Interviewer: The target is acyl carrier protein: MPETIEERVLKVIAKTQRIPVETVTPQSSFEELGIDSMDSINILFDLESEFEVEIDDEQARHIRYVHEMIAGVTKLLEAKEKASQES

The starting nanobody, numbered sequentially along its chain, is: QVQLQESGGGLVQAGGSLRLSCAASGRTLSDYYMGWFRKAPGKEREFVAAIGKLGSRTYYADSVKGRFAFSRDNAKNTVYLQMNSLKPEDTAVYYCVASEGAGFHYPDADGYDYWGQGTQVTVSS

Designer: Every structure and binding outcome here is a computer prediction, not a measurement.

Interviewer: The binder's His105, in CDR3, rests against the target's Met38 and Asn42. If His105Phe were made, would binding suffer?

Designer: Yes, predicted binding suffers badly, and no reliable pose emerges. Phenylalanine keeps a ring but lacks histidine's polar nitrogens, which may matter here.

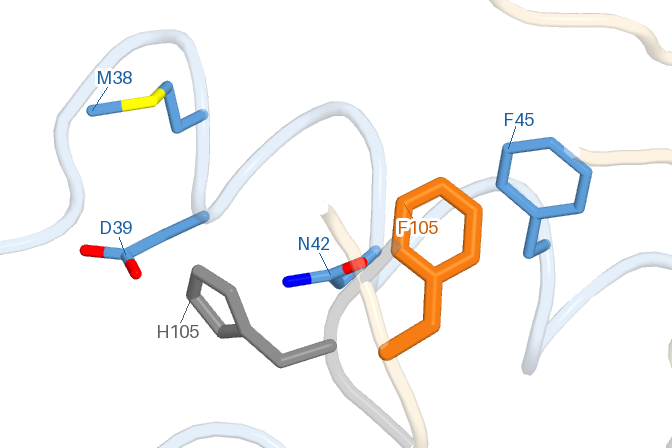
His105Phe beside the target's Met38, Asp39, Asn42 and Phe45, with the old side chain gray, the new one orange and target residues blue. Each close-up shows one of several predicted models, with close polar atoms joined by dashes; the text counts only contacts that most of the models share.

Interviewer: In CDR3, Phe104 touches the target's Phe45. Tyr106 covers its Met38, Ile41, Asn42 and Phe45, with a backbone hydrogen bond to Asn42. Verdict on Phe104Ser+Tyr106Trp?

Designer: Detrimental in the prediction, with the pose uncertain. Removing one ring and enlarging another could disturb the hydrophobic fit, but either might be responsible.

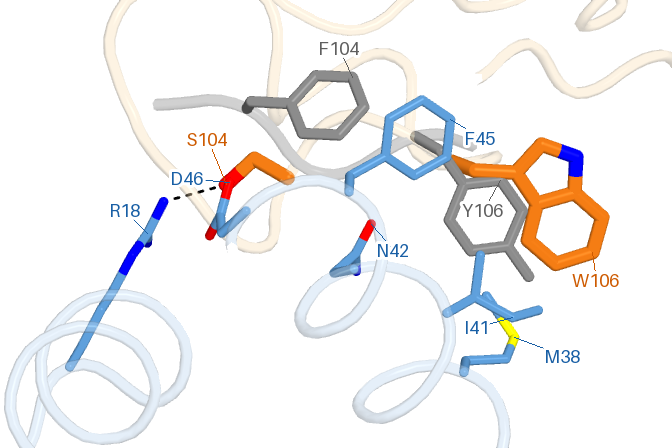
Phe104Ser+Tyr106Trp near the target's Met38, Ile41, Asn42 and Phe45.

Interviewer: Suppose Gly52Phe+Tyr106Ile were introduced. Gly52, in CDR2, only grazes the target's Phe45, while Tyr106 spans that same patch. What happens?

Designer: Binding would probably weaken sharply, and the model cannot place the binder confidently. Phenylalanine may lack room, or branched isoleucine may cover the patch poorly.

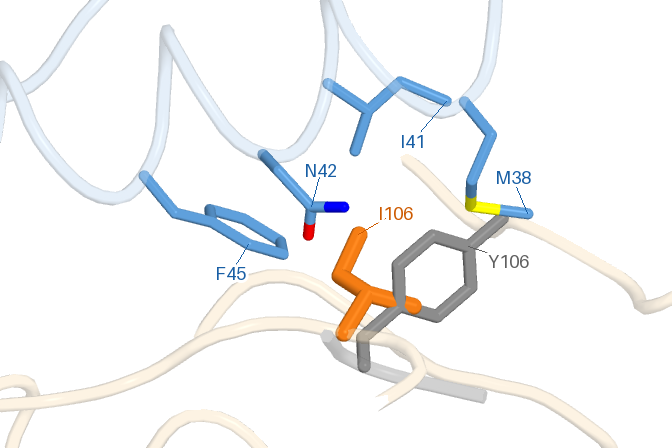
Tyr106Ile with the target's Met38, Ile41, Asn42 and Phe45.

Interviewer: In CDR2, Ala50 brushes the target's Phe45, and Lys53 its Ser49. Would binding suffer with Ala50Trp+Lys53Ile?

Designer: Yes, a large loss is predicted, without a dependable pose. Tryptophan might crowd the interface, while isoleucine gives up a polar group near the serine.

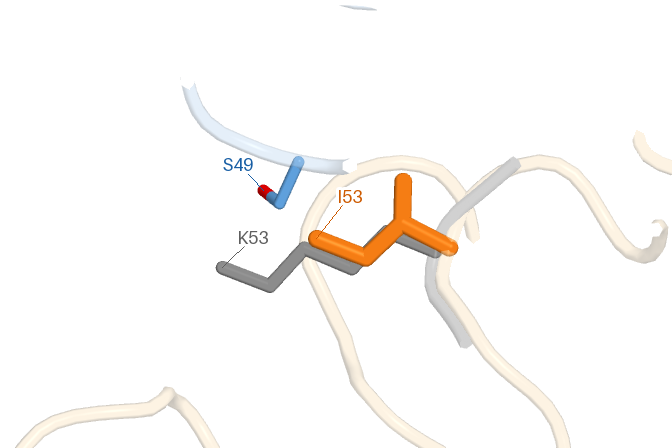
Lys53Ile near the target's Ser49, with the variant overlaid on the earlier design's pose.

Interviewer: Back to the tyrosine over the target's Met38 and Ile41. Verdict on Tyr106Trp alone?

Designer: Strongly detrimental, the model says, and the pose is unresolved. This substitution is enough to hurt by itself, perhaps because the larger ring fits less comfortably.

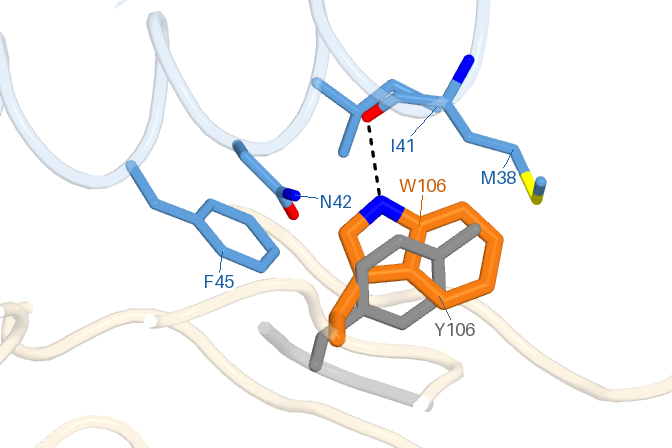
Tyr106Trp against the target's Met38, Ile41, Asn42 and Phe45.

Interviewer: Tyr33, in CDR1, leans on the target's Phe45 and hydrogen-bonds to its Asp46. What would Tyr33Met do?

Designer: Binding would likely improve, so this becomes the baseline. Methionine gives up the hydrogen bond but touches both Phe45 and Ser49 on the target. The binder's Ala50 now meets Phe45, Leu54 reaches Val53, and the Ala102 backbone bonds to Lys15, while His105 leaves Met38 and Asn42. A flexible side chain may let the loops settle more closely.

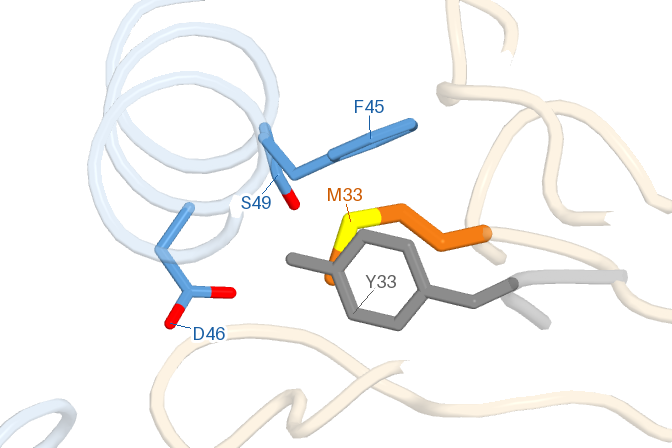
Tyr33Met with the target's Phe45, Asp46 and Ser49.

Interviewer: Ser56, in CDR2, lies against the target's Glu54. If Ser56Asp were made, would binding suffer?

Designer: Yes, it is expected to weaken. Aspartate keeps the contact but brings negative charge close to the target's Glu48 and Glu54, so repulsion is the likely cause. The binder's Ala50 and Ala102 also lose their new interactions.

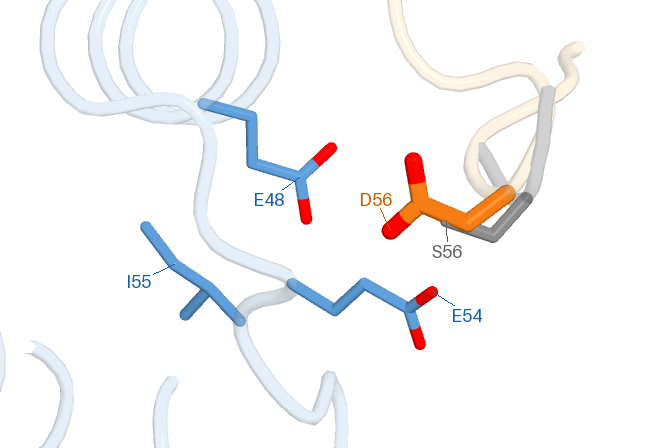
Ser56Asp near the target's Glu48, Glu54 and Ile55.

Interviewer: Met33 touches the target's Phe45 and Ser49. Verdict on Met33Trp?

Designer: Predicted to be very detrimental, with no trustworthy pose. Since methionine beats both tyrosine and tryptophan, this spot seems to prefer a slim, pliable side chain.

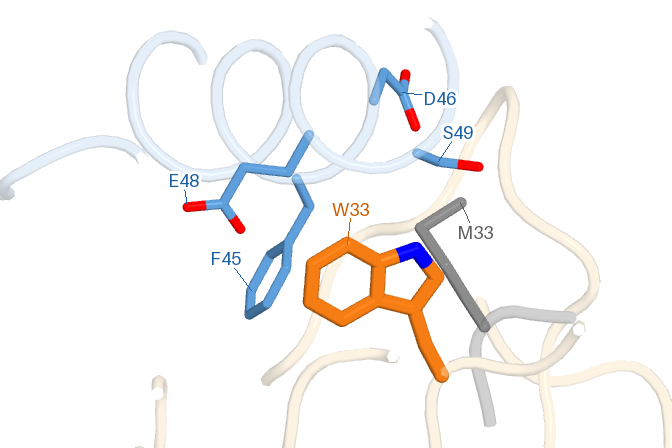
Met33Trp beside the target's Phe45, Asp46, Glu48 and Ser49.

Interviewer: Gly52 still skims the target's Phe45, and Tyr106 covers its Met38, Ile41 and Asn42. Suppose Gly52Arg+Tyr106Leu were introduced?

Designer: Binding would probably fall steeply, and the placement is uncertain. Arginine may be too large, or leucine a poor stand-in for the ring; the pairing hides which.

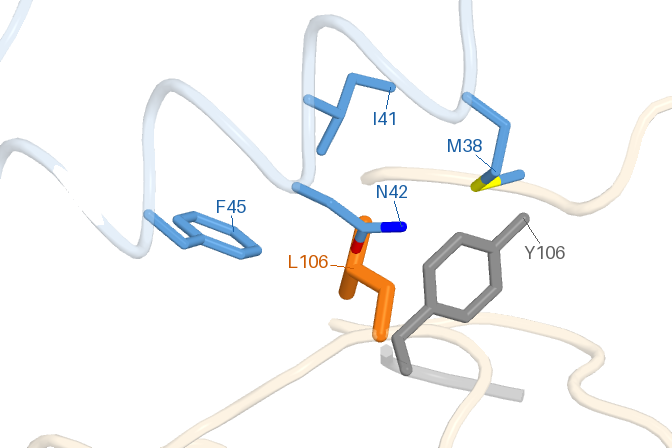
Tyr106Leu with the target's Met38, Ile41, Asn42 and Phe45.

Interviewer: In CDR2, Leu54 touches the target's Glu52 and Val53. Arg57 lies along its Leu44 and Phe45, forms salt bridges with Glu48 and Asp57, and hydrogen-bonds to the Ile55 backbone. Would binding suffer with Leu54Ala+Arg57Ile?

Designer: Yes, severely in the prediction, which finds no convincing pose. Isoleucine cannot replace arginine's charge pairing, a plausible cause, though the smaller alanine may also cost packing.

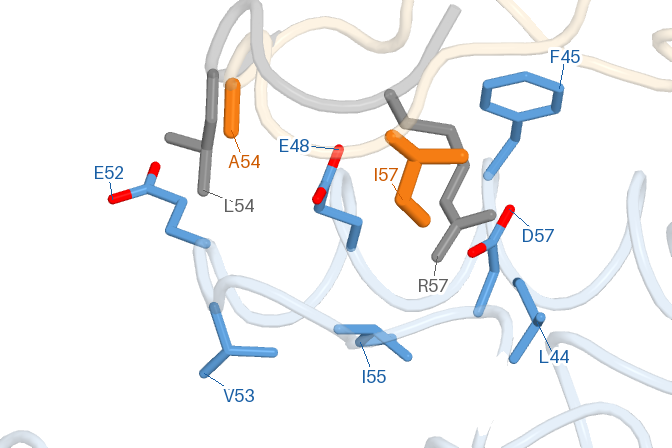
Leu54Ala+Arg57Ile near the target's Glu48, Glu52, Val53, Ile55 and Asp57.

Interviewer: His105 now hydrogen-bonds to the target's Thr16 backbone and rests on its Arg18. Verdict on His105Lys?

Designer: Detrimental, as modelled. Lysine trades those contacts for a salt bridge with the target's Asp39, and the binder's Ala102 loses its bond to Lys15. Histidine's compact polar ring apparently suits this spot better.

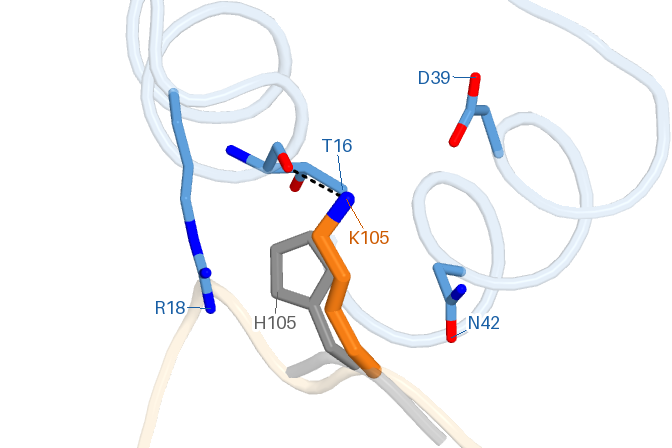
His105Lys among the target's Thr16, Arg18, Asp39 and Asn42.

Interviewer: Ala102, in CDR3, touches the target's Lys15 and bonds to it through the backbone. Tyr106 still covers the Met38 patch. What would Ala102Ser+Tyr106Trp do?

Designer: Binding would probably weaken. Serine stays against Lys15 but loses the backbone bond. Tryptophan keeps tyrosine's contacts and even adds a hydrogen bond to the target's Asn42, so the contacts explain the decline only partly.

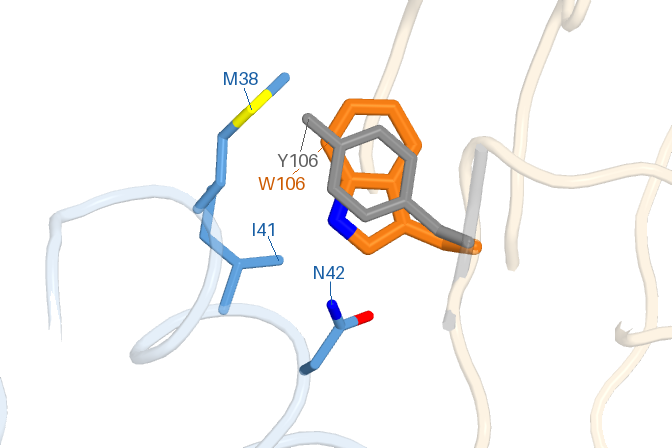
Tyr106Trp beside the target's Met38, Ile41 and Asn42.

Interviewer: Ala50 meets the target's Phe45, and the backbone of Gly103, in CDR3, bonds to its Asp46. If Ala50Val+Gly103Asp were made, would binding suffer?

Designer: No, predicted binding actually improves, and both carry forward. Valine stays on Phe45, perhaps filling the space better, while aspartate has no stable partner. The binder's Gly101 takes over the Lys15 bond from Ala102, His105 bonds to the target's Asn42, and Phe104 loses its backbone bond to Asp46. Neither substitution can be credited alone.

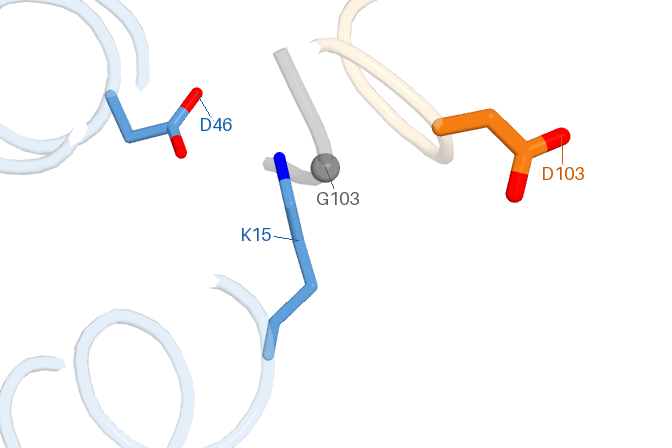
Gly103Asp near the target's Lys15 and Asp46.

Interviewer: In CDR3, Gly101 has that backbone bond to the target's Lys15, and Phe104 touches its Phe45. Verdict on Gly101Trp+Phe104Leu?

Designer: Detrimental, by prediction. Tryptophan lies against the target's Lys15 and Asp46 without the bond. Leucine moves to Met38, Ile41 and Asn42, bonding to the last through its backbone, while the binder's His105 and Tyr106 lose packing on Asn42. The loop seems to rearrange at its neighbors' expense.

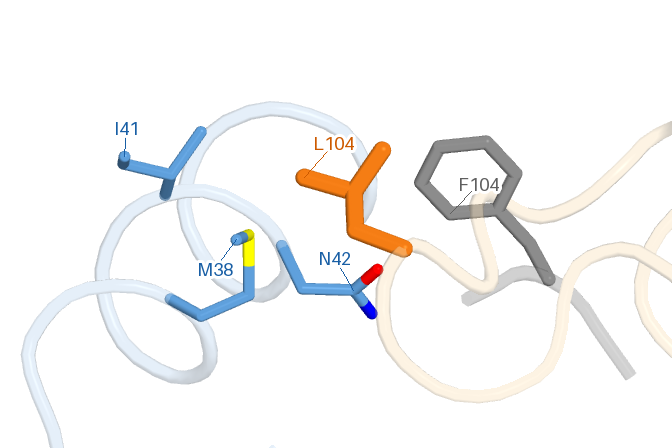
Phe104Leu with the target's Met38, Ile41 and Asn42, the old binder overlaid on the new pose.

Interviewer: Further along CDR3, Pro107 touches the target's Met38, and Asp108 forms a salt bridge with its Arg18. Suppose Pro107Tyr+Asp108Glu were introduced?

Designer: Binding would likely improve, and the pair joins the baseline. Both keep their partners. The binder's Phe104 gains packing and a backbone bond at the target's Asn42, and His105 shifts from there to the Thr16 backbone. Tyrosine's broader surface or glutamate's longer reach could be helping.

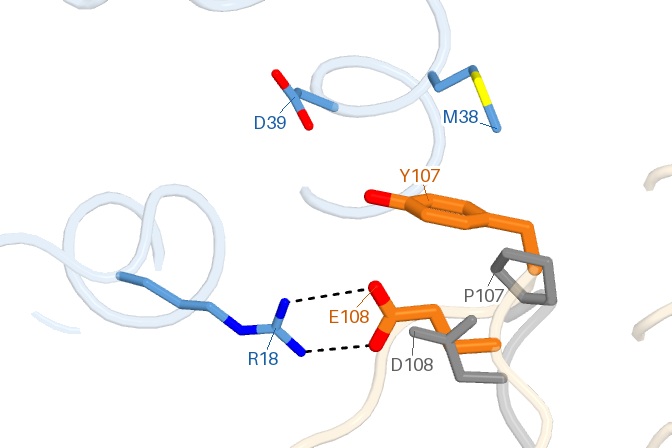
Pro107Tyr+Asp108Glu with the target's Arg18, Met38 and Asp39.

Interviewer: Tyr59, in CDR2, sits on the target's Ile41 and Phe45, while His105 bonds to its Thr16 and Arg18. Would binding suffer with Tyr59Phe+His105Asp?

Designer: Yes, a large drop is predicted. Phenylalanine preserves the packing. Aspartate bonds to the target's Asn42 but sits near its negative Asp39, and the binder's Gly101 and Phe104 lose their backbone bonds. Repulsion is plausible, though the missing tyrosine hydroxyl could contribute.

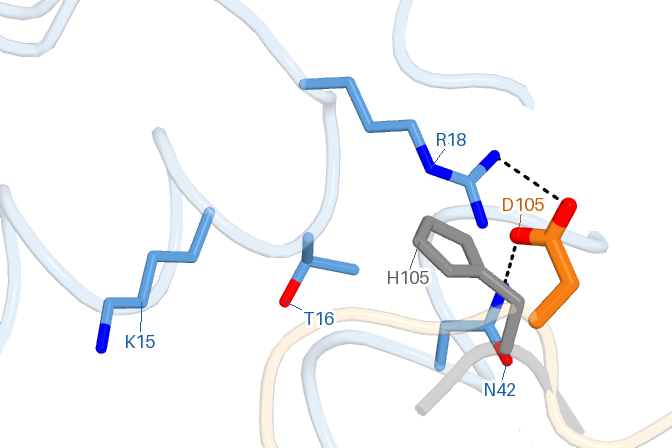
His105Asp near the target's Lys15, Thr16, Arg18 and Asn42.

Interviewer: Which design comes out best?

Designer: The one with Tyr33Met+Ala50Val+Gly103Asp+Pro107Tyr+Asp108Glu, predicted to bind far better than the start, with a confidently modelled interface: QVQLQESGGGLVQAGGSLRLSCAASGRTLSDYMMGWFRKAPGKEREFVAVIGKLGSRTYYADSVKGRFAFSRDNAKNTVYLQMNSLKPEDTAVYYCVASEGADFHYYEADGYDYWGQGTQVTVSS

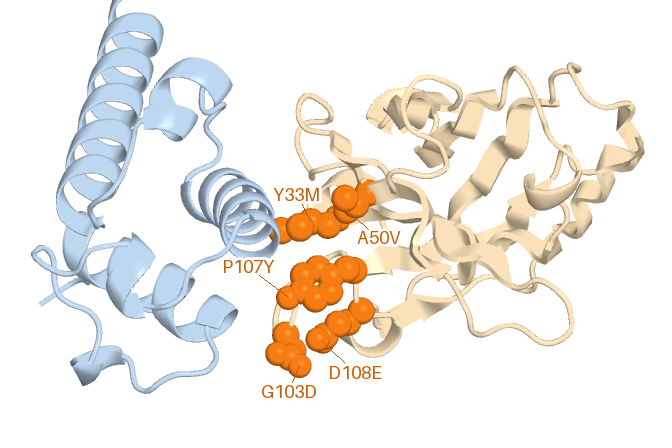
The final complex, with the target pale blue, the binder pale orange and side chains that differ from the start as orange spheres.

Interviewer: What does this target want from a binder?

Designer: The predictions favor close hydrophobic cover over its helical face. The binder's Met33, Val50, Tyr59 and Phe104 surround the target's Phe45, with flexible methionine preferred at 33, while Tyr106 and Tyr107 cover its Met38.

Around that core, the best model matches charges. The binder's Arg57 pairs with the target's Glu48 and Asp57, and its Asp103 and Glu108 with Arg18. Histidine at 105 supplies a polar ring for the target's Thr16 and Arg18, and the CDR3 backbone bonds to Lys15 and Asn42.

The predictions argue against tryptophan at binder positions 33 and 106, negative charge at 56, and replacing His105. Bulky residues at 50, 52 and 101 also look risky, though they appear only alongside other substitutions.